# Changing a nanobody's contacts with a bacterial toxin

The surface this nanobody covers on its target, a toxin from Gammaproteobacteria, is mainly the side of a helix, together with a neighbouring strand and nearby loops. It mixes hydrophobic side chains with polar and charged ones.

The target sequence: MQGKFTTSARAKQEIKDIYQNTVQKHGERQAQIYTDGLKSTLQLLADMPDMGRKCDEIRKGYQRHEYERHIIFYKKRNHDIFIVRILYDAMDAKRHL

The starting nanobody: QVQLQESGGGLVQAGGSLRLSCAASGHTSNIQNIGWFRQAPGKEREFVGAIQIILGSPSYADSVKDRFTISRDNAKNTVYLEMNNLKPEDTAVYYCAAFVKLSSSSSYNGYKWYWGQGTQVTVSS

Co-folded model of the target and the binder:
Amino acid sequence: MQGKFTTSARAKQEIKDIYQNTVQKHGERQAQIYTDGLKSTLQLLADMPDMGRKCDEIRKGYQRHEYERHIIFYKKRNHDIFIVRILYDAMDAKRHL
Amino acid sequence: QVQLQESGGGLVQAGGSLRLSCAASGHTSNIQNIGWFRQAPGKEREFVGAIQIILGSPSYADSVKDRFTISRDNAKNTVYLEMNNLKPEDTAVYYCAAFVKLSSSSSYNGYKWYWGQGTQVTVSS
Repeated sequence: MQGKFTTSARAKQEIKDIYQNTVQKHGERQAQIYTDGLKSTLQLLADMPDMGRKCDEIRKGYQRHEYERHIIFYKKRNHDIFIVRILYDAMDAKRHL
Repeated sequence: QVQLQESGGGLVQAGGSLRLSCAASGHTSNIQNIGWFRQAPGKEREFVGAIQIILGSPSYADSVKDRFTISRDNAKNTVYLEMNNLKPEDTAVYYCAAFVKLSSSSSYNGYKWYWGQGTQVTVSS
């Protein structure tokens, strides 16, 4: 059974930025590989929402999951998960959430 | 279609180590992740850890972090779960599962989970 996810406006832009930055640094082939993996990971989290680590210390009700150099922050909702942010793993999540 | 076979389970003393293997066969080219899950008697199946096949990044449940390690063979069709410092509460049937992309096009096409039959791990005190 396929779970559902919804992506915030910020997270949609962050996915685009990740693609563009990866193209710039590593070329289009690597950017496609990286962002395909990212998108499949969003679906994996939608299917298995409890995979992500609870991170109430950063923001109550949030969970996080690491994907390569990025951290996916999301919330569980009644019928889906909501992808809140996708941040570079070196960023201070408390400052940027 | 993907087939998965777990091996390496058994009886081990608390504090011991065990290495599980998950061998994937069939149409393996679209496997995105291979994950490990476990189910103790009377409990729901829980996530243990997973590895992203192409990029090789692992992730773990908090309960096993720093004790369990997921790795894969250079051949890319076998994933391992190295379990160290085992505790009686780690006793469960361990399943591997493959998360497979059913289409090579858009990133939001269908996905499917394929499950192994499970291997028993028993940790005695």

Residues are numbered sequentially along each chain, not by an antibody scheme. All structures and binding effects described here are computed, and none has been measured.

At the outset, the binder's CDR1 and CDR3 lie against the target helix around Ser40, Gln43, Leu44 and Asp47. CDR2 reaches the target's Ile33, Tyr34, Tyr67 and Glu68, while the framework covers its Met48, Met51 and Arg53. Each design is built from and compared with the working design, the best one up to that point.

## Asparagine 33 to histidine and glutamine 52 to asparagine

Changing asparagine 33 to histidine in CDR1 and glutamine 52 to asparagine in CDR2 has a positive predicted effect. The binder's Asn33 rests against target Leu44. Histidine keeps that contact, reaches Thr41 and hydrogen-bonds to Ser40, as suits a ring with polar edges. The shorter Asn52 only grazes target Gly37 and Tyr67, where glutamine leaned on Tyr67. Elsewhere, binder Asp62 gains a salt bridge to target Arg53. The credit cannot be divided between the changes, and both enter the working design.

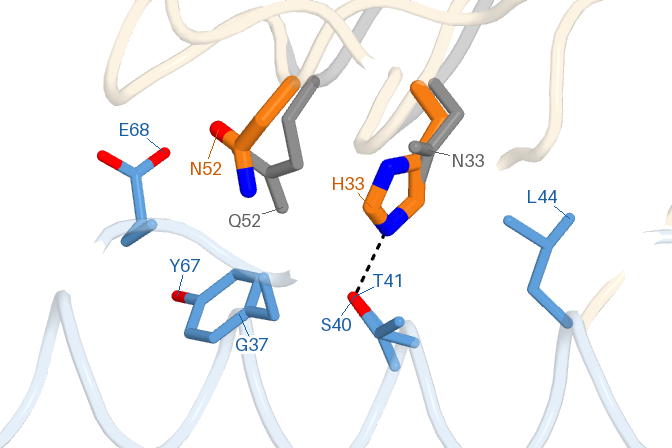
Asparagine 33 to histidine and glutamine 52 to asparagine near target Ser40, Thr41, Leu44 and Tyr67, with old side chains gray, new ones orange and target residues blue. Here and below, any dashes link polar atoms that lie close in one sampled model; the text follows the consensus of the predictions, so the two can differ.

## Phenylalanine 99 to isoleucine

For phenylalanine 99 to isoleucine, in CDR3, the predicted effect is negative. Phenylalanine lies against target Gln43 and Leu44, whereas isoleucine touches Ser40 and Gln43. Nearby contacts shuffle: binder Phe37 picks up target Leu44, but binder His33 loses it, and binder Trp113 loses target Met48. A compact, branched side chain probably cannot fill the space of the flat ring.

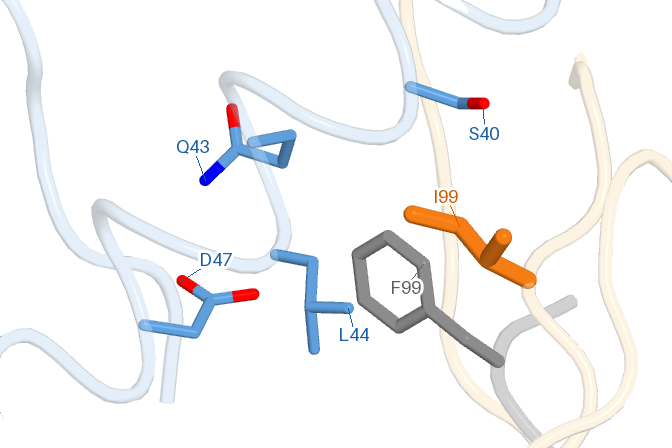
Phenylalanine 99 to isoleucine beside target Ser40, Gln43, Leu44 and Asp47.

## Isoleucine 54 to glutamate and leucine 55 to arginine

Isoleucine 54 to glutamate with leucine 55 to arginine, both in CDR2, gives a strongly negative predicted effect. The binder's Ile54 only brushes target Ile33, and glutamate finds no lasting partner. Arg55 forms a salt bridge with target Glu68 but gives up leucine's contacts with Ile33 and Tyr67. An exposed ion pair may be poor compensation for hydrophobic contact, though either change could be responsible.

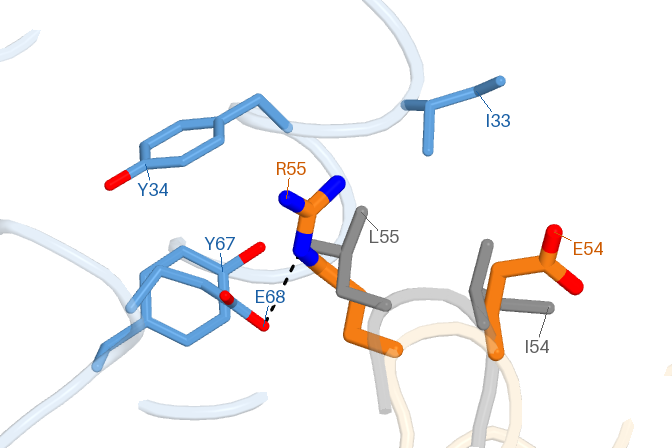
Isoleucine 54 to glutamate and leucine 55 to arginine near target Ile33, Tyr34, Tyr67 and Glu68.

## Tryptophan 113 to isoleucine

The predicted effect of tryptophan 113 to isoleucine, in CDR3, is strongly negative. Tryptophan spans target Leu44 and Met48 while hydrogen-bonding to Asp47. Isoleucine touches only Asp47 and has no side-chain donor to offer it. Other contacts rearrange too, with binder Leu55 leaving target Tyr67 and binder Phe99 leaving target Gln43, which suggests that the indole helps seat the whole nanobody.

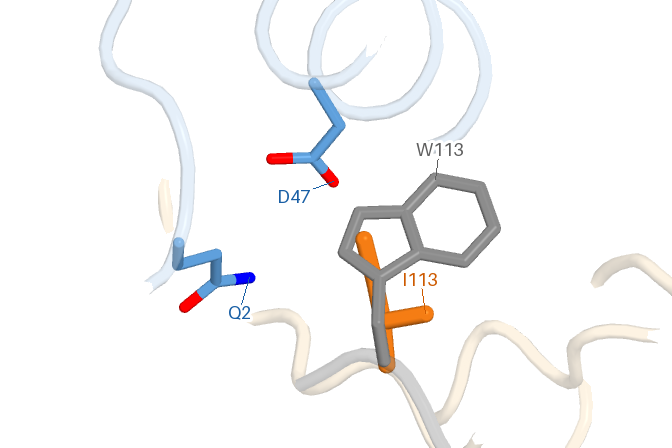
Tryptophan 113 to isoleucine with target Gln2 and Asp47, the old binder laid onto the new pose.

## Glycine 110 to proline

Glycine 110 to proline, also in CDR3, comes out negative in the prediction. Glycine's faint contact with target Gln2 disappears, although binder Asn109 gains a hydrogen bond to that residue. These contacts do not explain the loss. Proline may restrict the backbone in a way that suits this loop poorly.

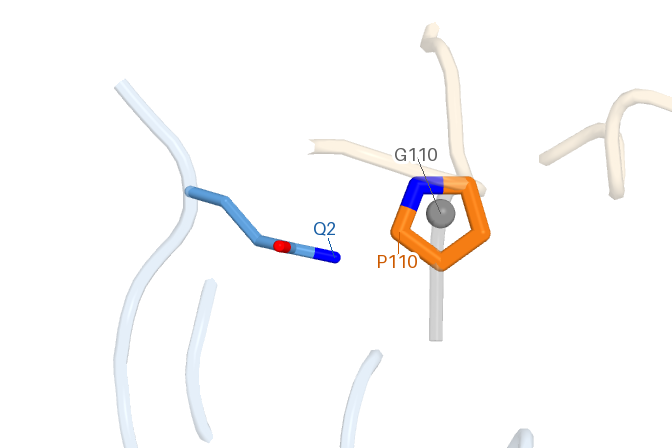
Glycine 110 to proline near target Gln2.

## Serine 59 to proline and glycine 110 to lysine

Together, serine 59 to proline in CDR2 and glycine 110 to lysine have a neutral predicted effect. The binder's Ser59 skims target His65 and Glu66, and proline makes no consistent contact. Lys110 stays as marginal to target Gln2 as glycine was. Position 110 therefore seems able to take a side chain, at least in this pairing, but neither change is kept.

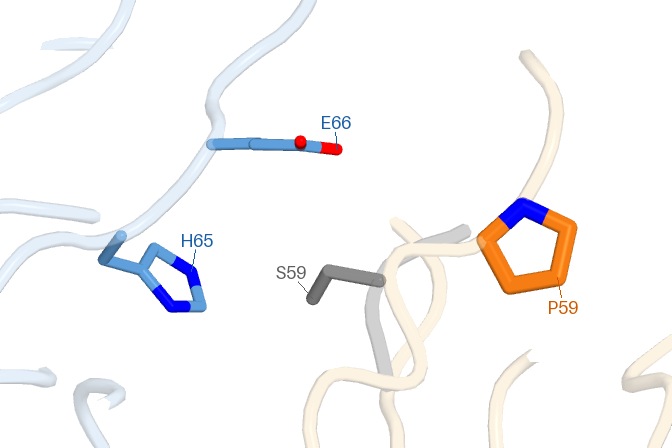
Serine 59 to proline near target His65 and Glu66.

## Phenylalanine 99 to glutamate

With phenylalanine 99 to glutamate, the predicted effect is strongly negative. The complex can no longer be modelled reliably, so there are no new contacts to interpret. The ring normally covers target Gln43 and Leu44, and a carboxylate there would probably be costly to bury, especially with target Asp47 nearby.

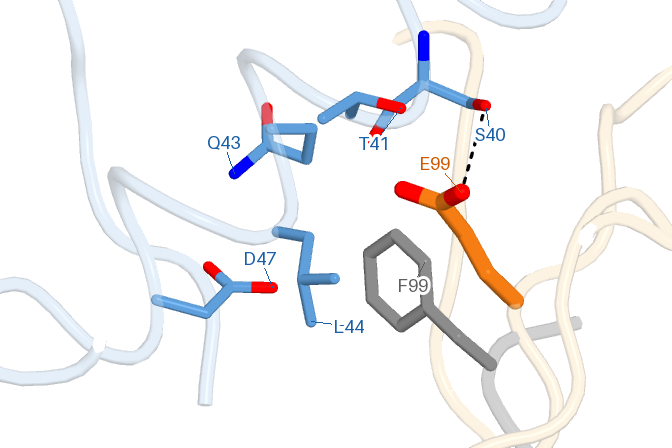
Phenylalanine 99 to glutamate with target Ser40, Thr41, Gln43, Leu44 and Asp47.

## Leucine 55 to phenylalanine

Leucine 55 to phenylalanine brings a positive predicted effect. Both side chains touch target Tyr67 and Glu68, but the ring meets Tyr34 where leucine met Ile33. A broad aromatic face plausibly fits a patch lined by tyrosines better. Phe55 joins the working design.

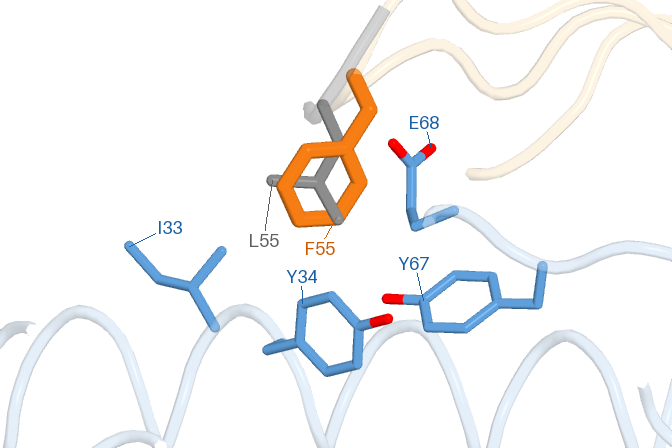
Leucine 55 to phenylalanine among target Ile33, Tyr34, Tyr67 and Glu68.

## Tryptophan 113 to methionine

Changing tryptophan 113 to methionine is strongly negative in its predicted effect. Methionine retains target Met48 but loses Leu44 and the hydrogen bond to Asp47, and binder Tyr111 loses its backbone hydrogen bond to target Gln2. As with isoleucine, hydrophobicity alone appears insufficient without the indole's breadth and its NH donor.

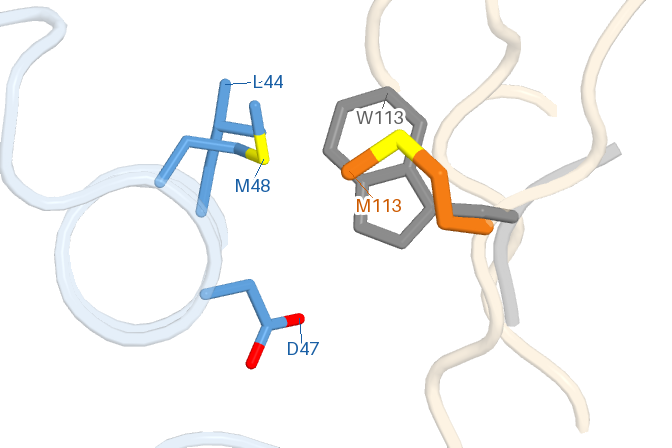
Tryptophan 113 to methionine against target Leu44, Asp47 and Met48.

## Phenylalanine 55 to tyrosine and tryptophan 113 to glutamate

Pairing phenylalanine 55 to tyrosine with tryptophan 113 to glutamate produces a large negative predicted effect, and no trustworthy placement of the binder emerges. Glutamate would put a negative charge where tryptophan donated a hydrogen bond to target Asp47. Since losing that tryptophan is already damaging by itself, we learn little about tyrosine in the patch formed by target Tyr34, Tyr67 and Glu68.

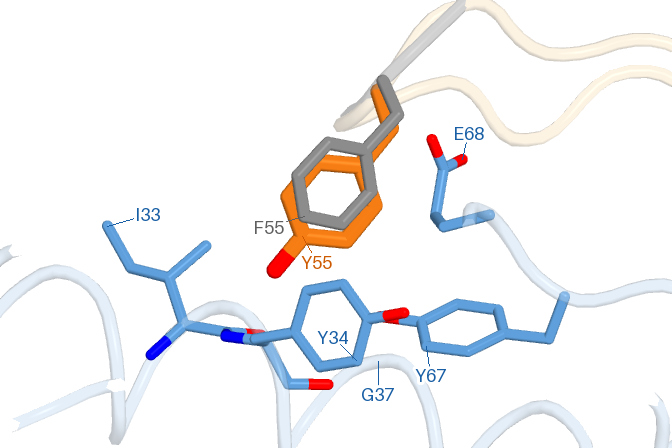
Phenylalanine 55 to tyrosine near target Tyr34, Tyr67 and Glu68, the variant laid onto the earlier design's pose.

## Serine 57 to proline and tryptophan 113 to leucine

The prediction for serine 57 to proline, in CDR2, with tryptophan 113 to leucine is strongly negative. Again the binder's position is too uncertain to read contacts from. Proline lacks the hydroxyl with which serine can bond to target Glu68, and leucine cannot donate to target Asp47. Either loss, or both, could account for the result.

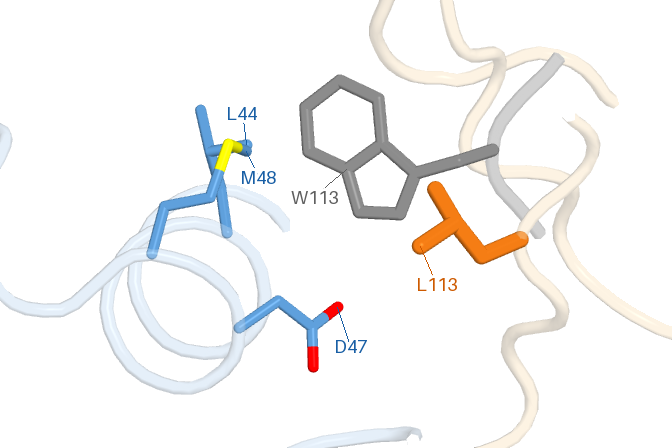
Tryptophan 113 to leucine with target Leu44, Asp47 and Met48.

## Serine 59 to aspartate

Serine 59 to aspartate has a negative predicted effect. Serine hardly reaches target His65, while aspartate sits against it and forms a hydrogen bond, so the contacts alone do not explain the outcome. Stripping water from a carboxylate may cost more than the new bond returns.

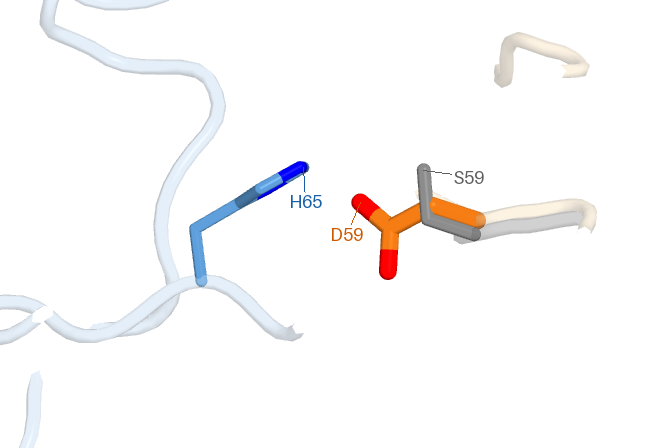
Serine 59 to aspartate beside target His65.

## Serine 57 to glycine

For serine 57 to glycine, the predicted effect is large and negative. The hydrogen bond to target Glu68 goes, leaving only a glancing contact, and a new contact between binder Phe99 and target Asp47 does not make up the difference. The small hydroxyl seems to anchor CDR2, though glycine's extra flexibility could also contribute.

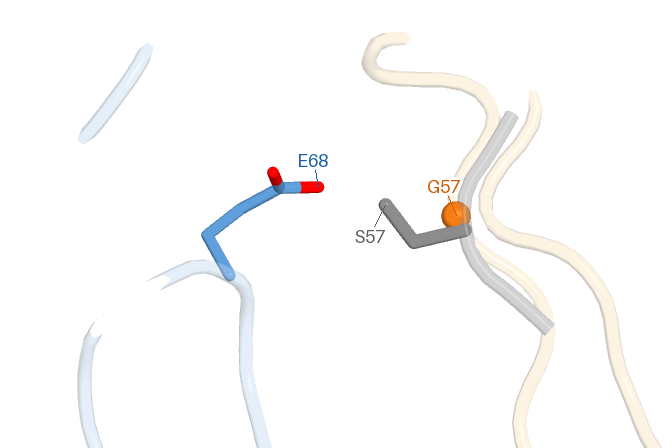
Serine 57 to glycine beside target Glu68.

## Histidine 33 to tyrosine

The predicted effect is positive when histidine 33 changes to tyrosine. Histidine hydrogen-bonds to target Ser40 and rests on Leu44. Tyrosine keeps Leu44, lies against Thr41 and moves its hydrogen bond there, while the binder's Gln32 and Tyr111 take up hydrogen bonds to target Ser40. The longer aromatic side chain appears to satisfy more of the helix's polar groups without uncovering its leucine. Tyr33 is carried into the working design.

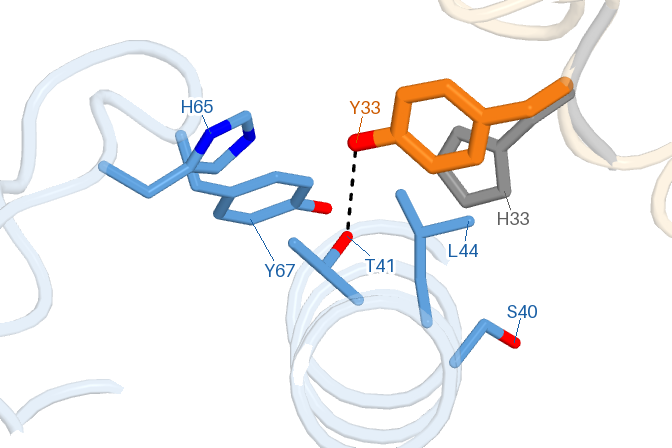
Histidine 33 to tyrosine with target Ser40, Thr41, Leu44, His65 and Tyr67.

## Asparagine 109 to phenylalanine

Asparagine 109 to phenylalanine, in CDR3, is neutral in the prediction. A backbone hydrogen bond to target Gln2 gives way to a light touch on the same residue. This edge of the interface seems to contribute little, and the working design keeps asparagine.

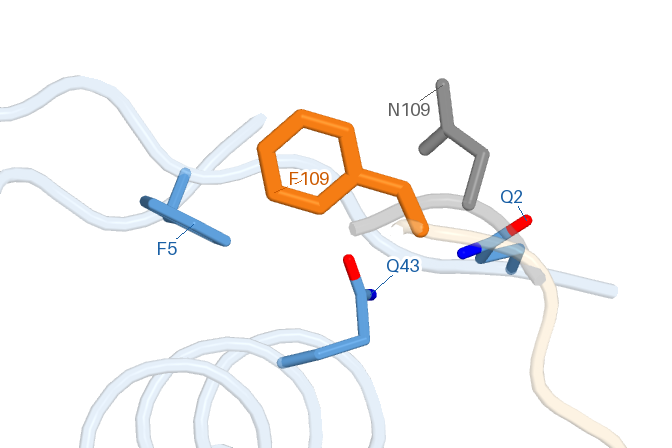
Asparagine 109 to phenylalanine near target Gln2, Phe5 and Gln43.

## Tyrosine 111 to lysine and tryptophan 113 to aspartate

Tyrosine 111 to lysine combined with tryptophan 113 to aspartate has a strongly negative predicted effect, with no dependable model of the complex. The binder's Tyr111 normally covers target Ser40 and Gln43 and hydrogen-bonds to Ser40, next to the tryptophan on target Leu44, Asp47 and Met48. Charges replace both rings, and the aspartate would probably repel Asp47. The tyrosine's own share of the loss is unknown.

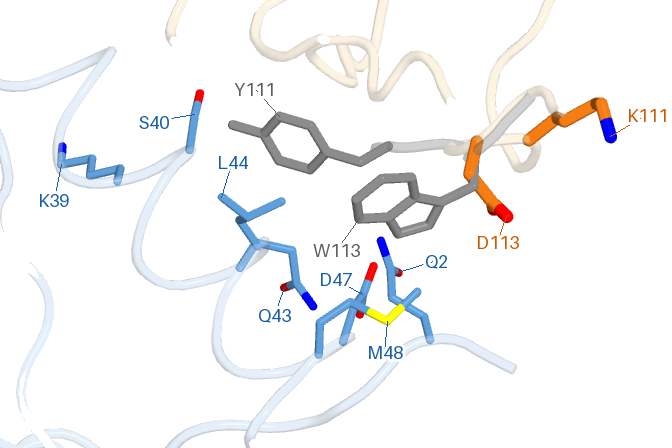
Tyrosine 111 to lysine and tryptophan 113 to aspartate near target Ser40, Gln43, Leu44, Asp47 and Met48, the variant laid onto the earlier design's pose.

## Serine 57 to threonine

Changing serine 57 to threonine makes essentially no predicted difference. Both residues hydrogen-bond to target Glu68. Set beside the glycine result, this suggests that the hydroxyl matters and an added methyl is tolerated. Serine stays.

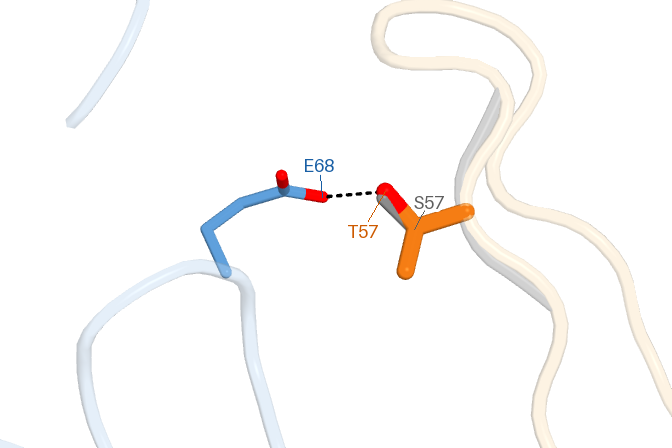
Serine 57 to threonine beside target Glu68.

## The final design and what the target favors

The best design overall is the one reached with histidine 33 to tyrosine. It differs from the start at Tyr33, Asn52 and Phe55, its predicted binding is far better, and its interface is modelled with confidence.

The final sequence: QVQLQESGGGLVQAGGSLRLSCAASGHTSNIQYIGWFRQAPGKEREFVGAINIIFGSPSYADSVKDRFTISRDNAKNTVYLEMNNLKPEDTAVYYCAAFVKLSSSSSYNGYKWYWGQGTQVTVSS

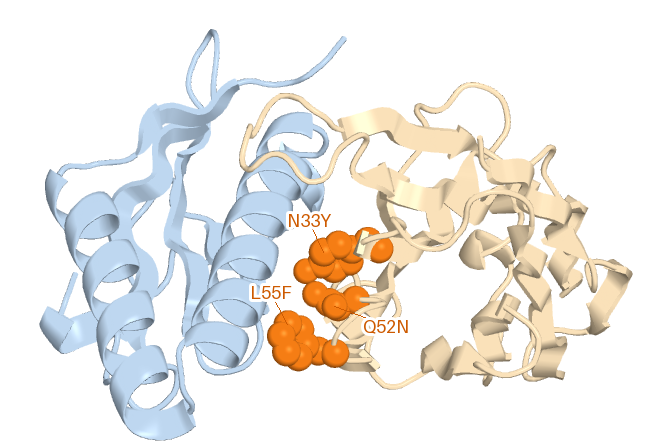
The whole final complex, with the target pale blue, the binder pale orange and the side chains that differ from the start as orange spheres.

The predictions favor aromatic cover over the target helix, with hydrogen bonds to its polar groups. Binder position 113 wants tryptophan, which spans target Leu44 and Met48 and donates to Asp47, and every design without it fares far worse. Position 99 prefers phenylalanine over target Gln43 and Leu44, and position 33 does best with tyrosine against target Thr41 and Leu44. The binder's Gln32 and Tyr111 bond to target Ser40, and its framework residues Phe37, Phe47 and Trp115 cover the target's methionines, though none of these is tested alone.

In CDR2, the predictions favor phenylalanine at position 55, against target Tyr34 and Tyr67, and a small hydroxyl side chain at 57 for target Glu68. Binder positions 59, 109 and 110 are peripheral and yield no gain.

They argue against aliphatic replacements for the rings at binder positions 99 and 113, acidic residues at those sites or at 59, glycine at 57 and proline at 110. A new salt bridge or hydrogen bond does not guarantee better predicted binding, particularly when hydrophobic contact is surrendered along the way.